# Side-chain substitutions in a minibinder against a viral histone-like protein

The site on this viral histone-like protein from Burkholderiaceae poses a problem of mixed chemistry. Nonpolar side chains spread across its helices and strands, bordered by lysine and arginine. A binder has to cover the oily surface while accommodating the positive charges beside it.

Target sequence: MTKDELVALIAERTGASKARAASALEAVIDGLTTSIRRDGYAKIHRLCSFSLVKRAPRKGRNPRTGEVVPVPARRVVKIKPLQALRDAVER

Starting 92-residue minibinder: GKSLKEKFKEVAKVLFDLFKSLADFLIEYIEEEETVKKLVEVIADLVIIILKALFPNLSEKELKEMKEAVQEEAEKFYEEVMKAWEKKKEKS

Co-folded model of the target and the binder:
Amino acid sequence: MTKDELVALIAERTGASKARAASALEAVIDGLTTSIRRDGYAKIHRLCSFSLVKRAPRKGRNPRTGEVVPVPARRVVKIKPLQALRDAVER
Amino acid sequence: GKSLKEKFKEVAKVLFDLFKSLADFLIEYIEEEETVKKLVEVIADLVIIILKALFPNLSEKELKEMKEAVQEEAEKFYEEVMKAWEKKKEKS
């Protein structure tokens, strides 16, 4: 199956035009990525969320040399499945 | 002809490929292998939901075959994301 075939199937099932189905598909992925990059957060309505969470700088230790090395402030992703996701998969 | 499970695997693969760009972005922010696993599990669940919407009225047997197909493609997707994540760690 190609992307064009998937777009056509989505259009058929939703009653949308192919152009609208293609736009919706691209918007979901690009929208999630953009929201996370720009705002540090994205949510797929009731299904899941992605958050960039700040981690404070700290002193770490290199286990091979024993040397103290700085670990800088950084952001890490937190991925949170929501209740509706589990319910929808199991139904 | 192709089994129903093989047809589901083809659609699932297309869907996982669409999510690959999101995964490639997110691995920049992943420090643990367990987080890669959670990402893939969430994406696989989203793929299941999309397939249920695309193929309504599946029997219990067909739904089981669809979930098995998604699981098999998810394992391949996990390997791809893990490879990309390990490569990014090597560059750090």

The binder's first helix runs from target M1 and L6, past L32 and I36, to the strand carrying V77. Its second helix crosses target C48, I79, L85 and V89, and its third reaches the target's C-terminal end.

All structures here are models, and all effects on binding are predicted from them rather than measured. Each trial makes substitutions in the binder and is compared with the parent sequence, the best design up to that point.

## Trial 1: V to I at position 14, F to S at 25, L to I at 26

Predicted affinity falls with these first-helix substitutions. Binder I14 adds target T2 and K3 to valine's contacts with M1 and L6. However, S25 gives up phenylalanine's packing on target I36 and R37, keeping T33 and a backbone hydrogen bond to R37, while I26 loses target F50 and V77. Thinner nonpolar coverage probably outweighs the gain.

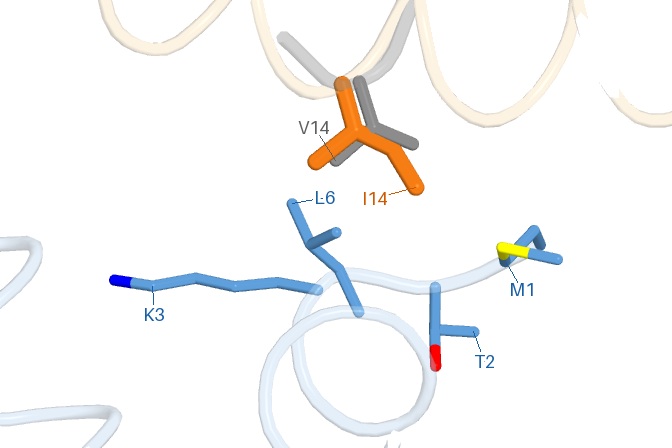
V to I at position 14 beside target M1, T2, K3 and L6, with the old side chain gray, the new one orange and target residues blue. Each close-up shows one of several predicted models, with close polar atoms joined by dashes; only those that persist from model to model count as bonds in the text.

## Trial 2: L to W at position 22, K to I at 67

This pair is predicted to diminish binding. In the first helix, W22 extends beyond target L32 to T33, I36 and F50, but binder L26 loses I36, suggesting that the large ring competes with its neighbor. In the third helix, I67 lacks lysine's amino group and loses the hydrogen bond to the backbone of target V89.

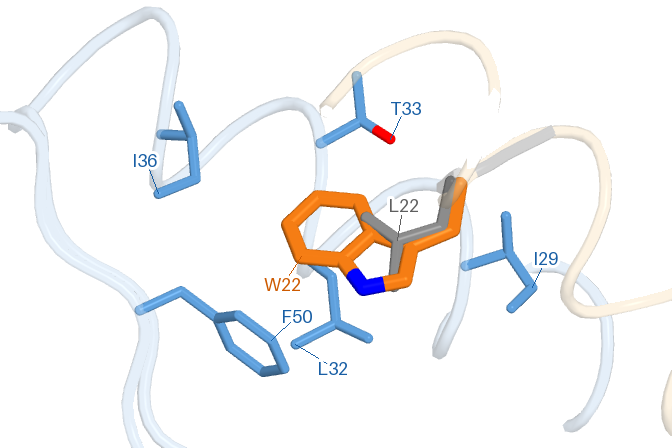
L to W at position 22 with target L32, T33, I36 and F50.

## Trial 3: V to Y at position 42, F to W at 55, K to Y at 67

The calculation strongly disfavors this variant and cannot place it reliably. In the parent sequence, second-helix V42 sits against target C48, I79 and P81, loop residue F55 touches target L9, and K67 bonds to the target backbone. Larger aromatic groups may not fit, though the cause remains unresolved.

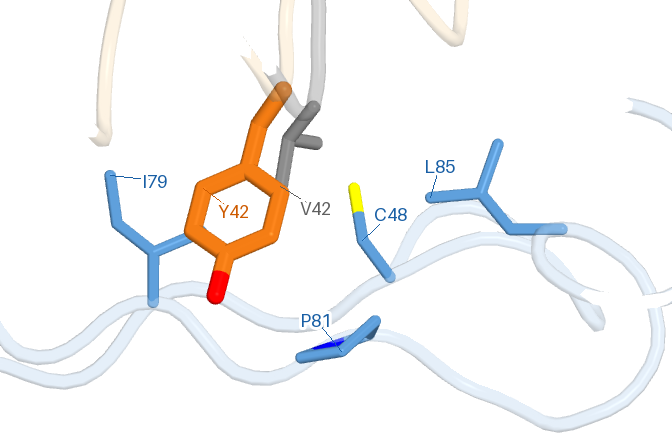
V to Y at position 42 with target C48, I79, P81 and L85.

## Trial 4: V to F at position 14, F to Q at 25, L to V at 26

Predicted binding is sharply reduced. Binder F14 leaves target M1 and L6 for K18 and A22. Neither Q25 nor V26 reaches target I36, and V26 also loses F50. Binder L22, V42 and L54 each lose a contact too, suggesting a disturbance across both helices.

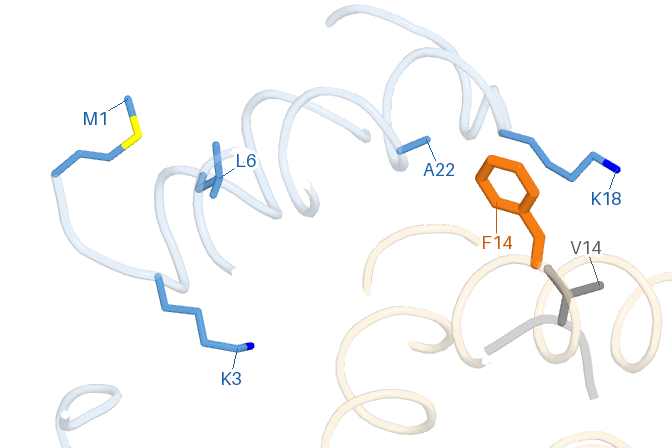
V to F at position 14 with target M1, L6, K18 and A22.

## Trial 5: V to L at position 14, I to L at 49

Predicted binding is essentially unchanged, and the parent sequence stays. Binder L14 keeps target L6 and trades M1 for T2, while binder L15 loses L6. In the second helix, L49 covers target L47, L85, A88 and V89 just as its isomer does, consistent with a patch that accepts either shape.

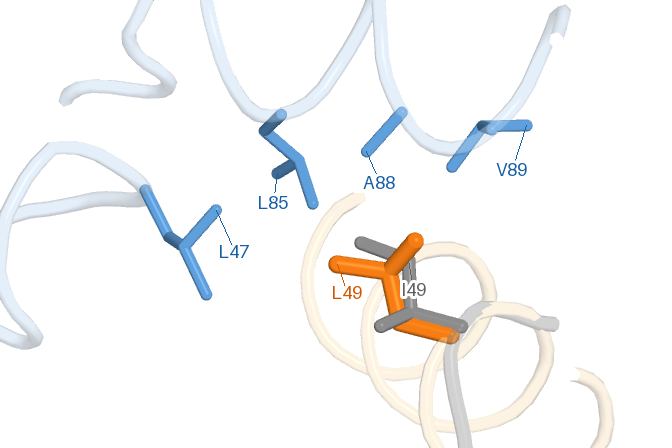
I to L at position 49 with target L47, L85, A88 and V89.

## Trial 6: T to Y at position 35, L to W at 54

Predicted affinity falls steeply, and the modelled complex is too uncertain to interpret. At opposite ends of the parent's second helix, T35 grazes target V77 and I79, while L54 packs against target L9 and I10. Either new ring could be hard to accommodate.

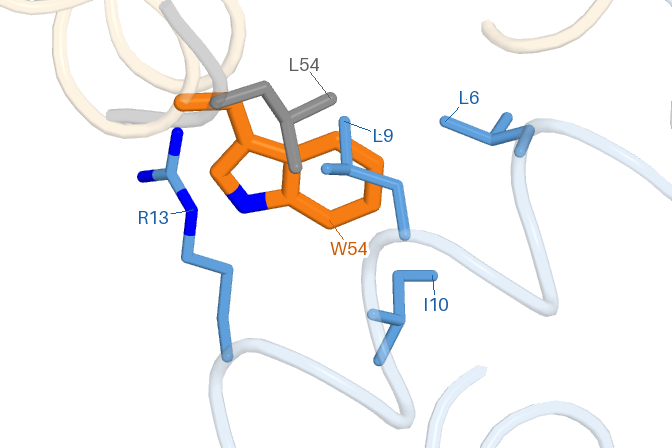
L to W at position 54 with target L6, L9, I10 and R13.

## Trial 7: V to A at position 14, L to E at 18

Predicted binding is improved, and both first-helix substitutions enter the parent sequence. Despite its small size, A14 still touches target M1 and L6. Binder E18 preserves leucine's packing on target K3 and L25 and adds a salt bridge to K3. Glutamate plausibly suits this border because its methylene groups can pack while its carboxylate pairs with lysine, although its contribution is not isolated from alanine's.

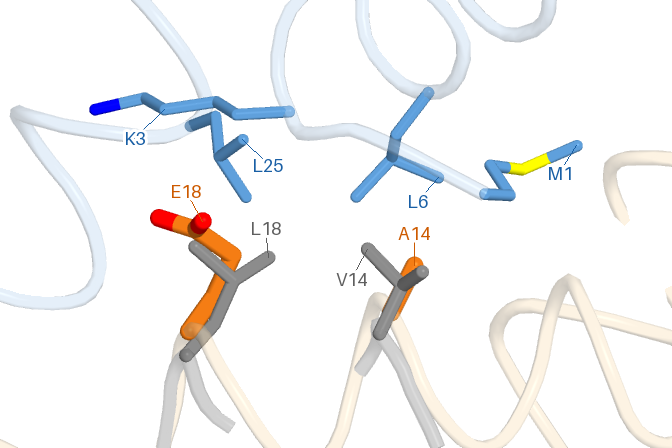
L to E at position 18 and V to A at 14 with target M1, K3, L6 and L25.

## Trial 8: L to Y at position 22, K to S at 38

This combination is predicted to diminish binding greatly, and no dependable binding arrangement emerges. The parent's L22 rests on target L32, and second-helix K38 lies against target I79. Serine is probably too short to replace that contact, while tyrosine, like tryptophan earlier, may crowd position 22.

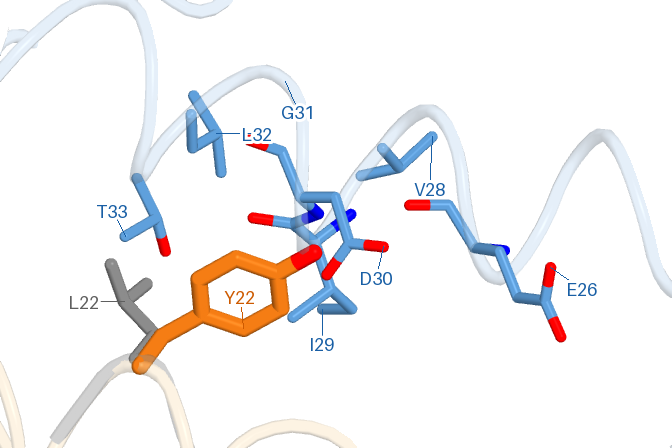
L to Y at position 22, overlaid on the earlier design's pose, with target I29, L32 and T33.

## Trial 9: E to D at position 31, L to R at 54

Predicted affinity drops markedly, with the binder's placement left uncertain. In the parent's first loop, E31 forms a salt bridge with target R74 and touches V76, while L54 contacts target I10 and R13. Aspartate shortens the acid's reach and arginine would bring positive charge near R13, so either might contribute.

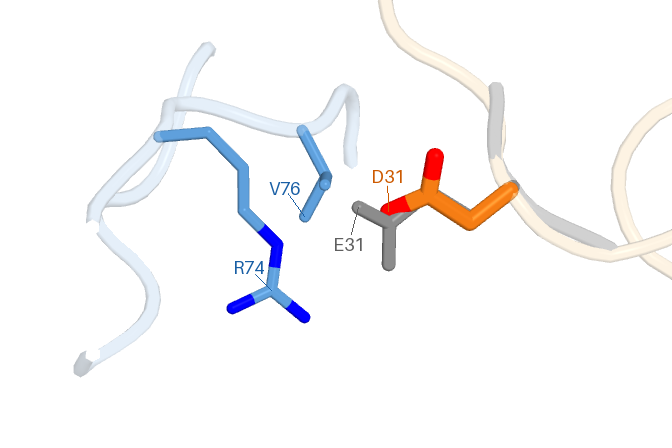
E to D at position 31, overlaid on the earlier design's pose, with target R74 and V76.

## Trial 10: T to Q at position 35, I to L at 49, I to M at 50

These second-helix substitutions leave predicted binding about level and are not kept. The longer Q35 turns a glancing contact into a hydrogen bond to the backbone of target V77, and L49 adds target L85. Position 50 makes no consistent contact with either side chain. The loss of binder F55's contact with target L9 may offset the gains.

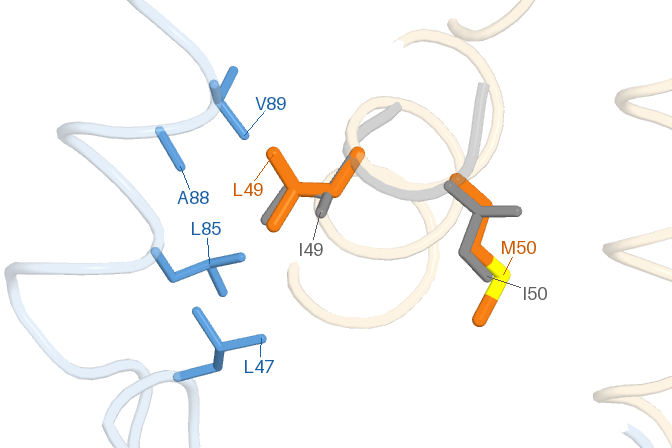
I to L at position 49 and I to M at 50 with target L47, L85, A88 and V89.

## Trial 11: E to A at position 18, L to H at 46, L to M at 63

Predicted binding is greatly reduced. Binder A18 keeps target L25 but forfeits both packing and charge pairing with K3. Second-helix H46 adds target L47 and L85 to leucine's I44 and C48, yet a polar ring probably suits this oily patch poorly. Third-helix M63 loses only a faint contact with target R91.

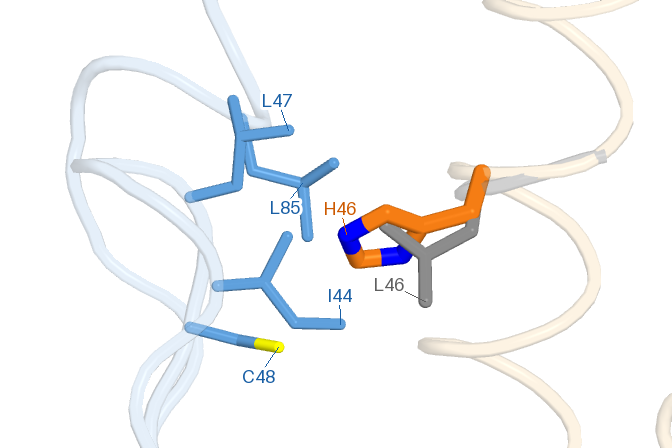
L to H at position 46 with target I44, L47, C48 and L85.

## Trial 12: K to L at position 7, D to M at 45, A to G at 53

This set is predicted to boost binding, and all three substitutions join the parent sequence. First-helix L7 removes a positive charge close to target R13 and only brushes M1. In the second helix, M45 touches target L85 and V89 as aspartate does, but without holding a carboxylate against nonpolar groups. Position 53 has no stable contact before or after. The likely benefit is relief of unfavorable charge placement, though no substitution is tested alone.

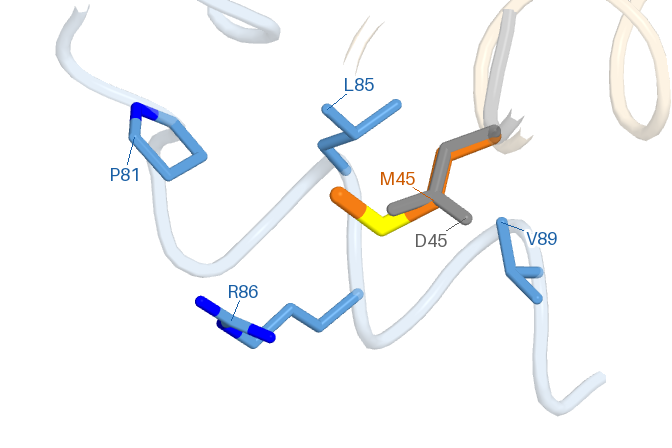
D to M at position 45 with target P81, L85, R86 and V89.

## Trial 13: L to F at position 26, I to E at 48, K to N at 52

The calculation heavily disfavors this variant. Binder F26 retains target I36, F50 and V77, although binder I30 loses V77. In the second helix, E48 puts a charge against target V89, which binder I49 stops touching. The shorter N52 hydrogen-bonds to target R91 but loses lysine's bond to the A88 backbone. A looser hold on the target's last helix may explain part of the decline.

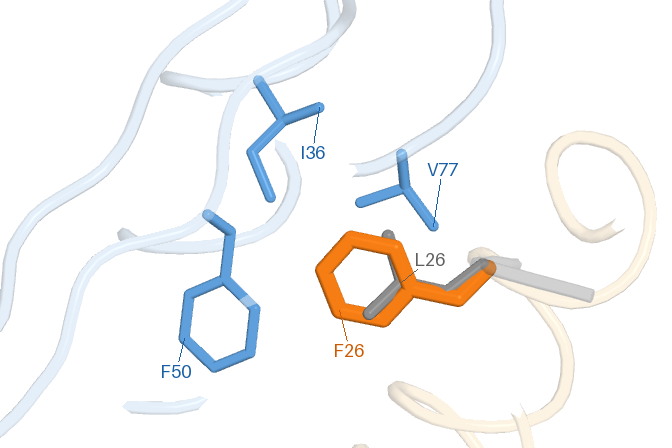
L to F at position 26 with target I36, F50 and V77.

## Trial 14: E to Y at position 18, F to Y at 25, L to F at 54

Predicted affinity falls by a wide margin. Binder Y18 gains target L6 but cannot form the salt bridge with K3. Binder Y25 keeps target T33, I36 and R37, while F54 keeps target I10 and a backbone hydrogen bond to R13 but no longer packs on that arginine. The lost charge pair may matter, but these modest contact changes do not fully explain so large a fall.

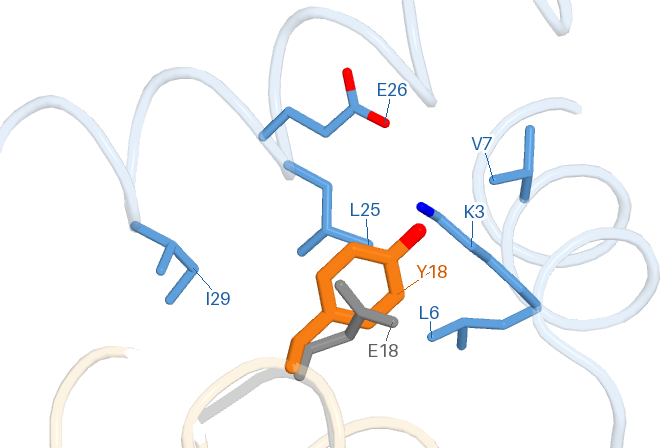
E to Y at position 18 with target K3, L6 and L25.

## Trial 15: L to R at position 7, L to D at 46, F to Y at 55

Predicted binding is severely reduced, and the model gives no trustworthy interface. Arginine restores a positive charge at position 7, aspartate replaces a leucine packed on target I44, L47 and C48, and tyrosine adds a hydroxyl to the ring that touches target L9 and R13. Burying an acid would be costly, but that explanation is tentative.

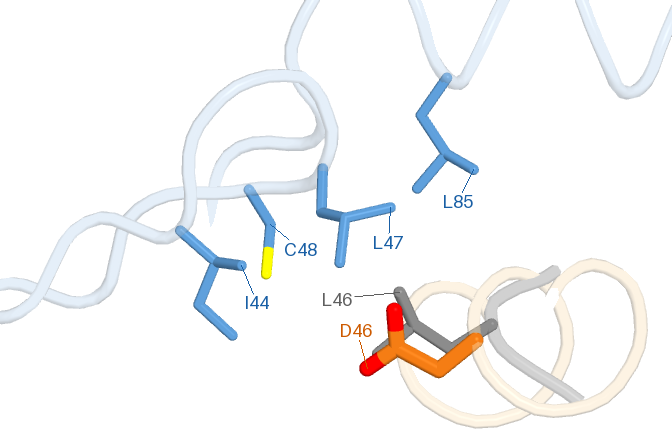
L to D at position 46 with target I44, L47, C48 and L85.

## Trial 16: E to D at position 10, I to V at 49, K to R at 67

The calculation is largely indifferent to these substitutions, so the parent sequence remains. First-helix D10 firms up a marginal contact with target M1, whereas the smaller V49 only skims target L85, A88 and V89. Binder R67 preserves the hydrogen bond to the target V89 backbone and adds one to that of R91. Small gains and losses appear to cancel.

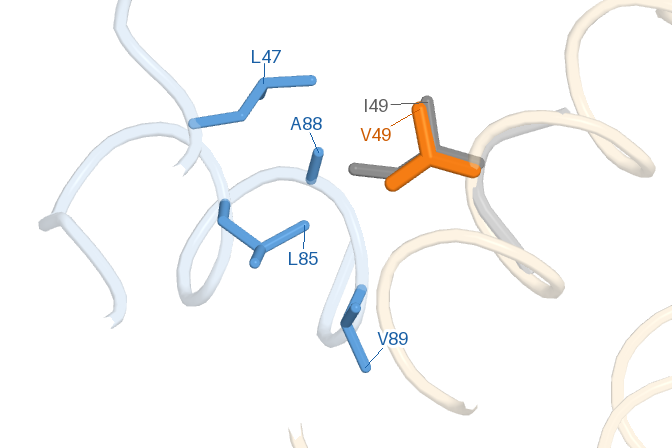
I to V at position 49 with target L47, L85, A88 and V89.

## Trial 17: F to Q at position 25, Y to F at 29

Predicted affinity falls, and the parent sequence is retained. At the end of the first helix, F29 keeps tyrosine's packing on target L52, R75, V76 and V77, along with its backbone hydrogen bond to V77, and adds R37. However, Q25 loses target I36, and binder L26 and I30 both lose V77. A new salt bridge from binder E28 to target R37 apparently does not make up for the lost packing.

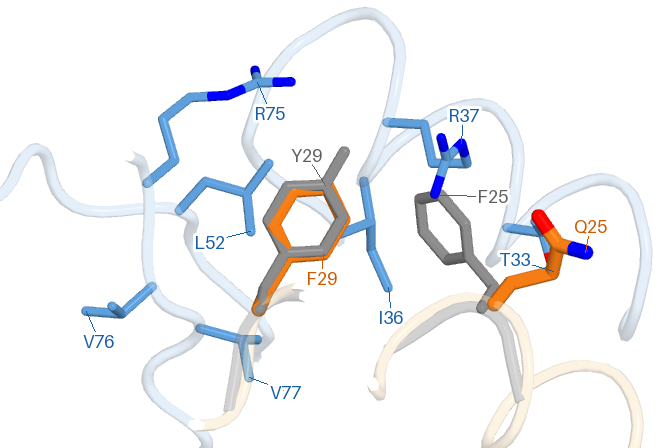
Y to F at position 29 and F to Q at 25 with target I36, R37, L52 and V77.

## The resulting design

The best design comes from trial 12 and carries K to L at position 7, V to A at 14, L to E at 18, D to M at 45 and A to G at 53. Its predicted binding is far better than the starting design's, and its interface is modelled with confidence.

Final sequence: GKSLKELFKEVAKALFDEFKSLADFLIEYIEEEETVKKLVEVIAMLVIIILKGLFPNLSEKELKEMKEAVQEEAEKFYEEVMKAWEKKKEKS

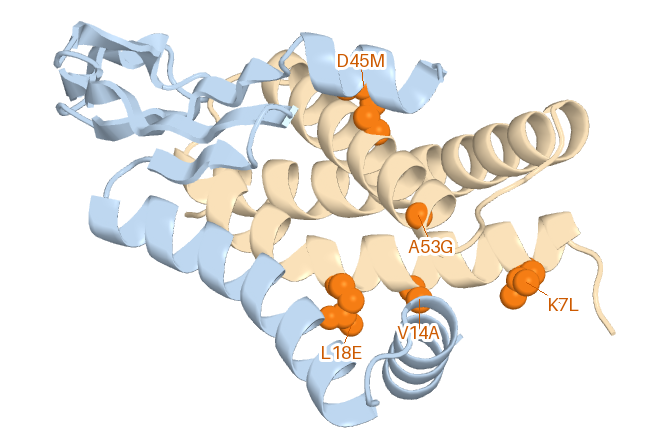
The whole final complex, with the target pale blue, the binder pale orange and side chains that differ from the start as orange spheres.

## What the predictions favor at this site

The predictions favor nonpolar coverage by closely fitting side chains, though grouped substitutions make each positional preference an inference. In the binder's first helix, L22, F25 and L26 cover target L32, I36 and F50, and Y29 pairs with the backbone of target V77. In the second, V42, M45, L46 and I49 cover the patch around target C48, L85 and V89, while L54 rests on target I10. Alanine suffices at position 14, and position 49 tolerates leucine or valine.

At the borders, the favored design pairs binder E18 with target K3 and binder E31 with target R74. Long basic side chains at positions 52 and 67 reach the target's C-terminal backbone.

The calculations argue against larger aromatic groups at binder positions 14, 22, 42 and 54, polar replacements at 25 and 46, acids against target V89, and positive charge near target R13. Matching size and charge to the local surface appears to matter more than adding contacts.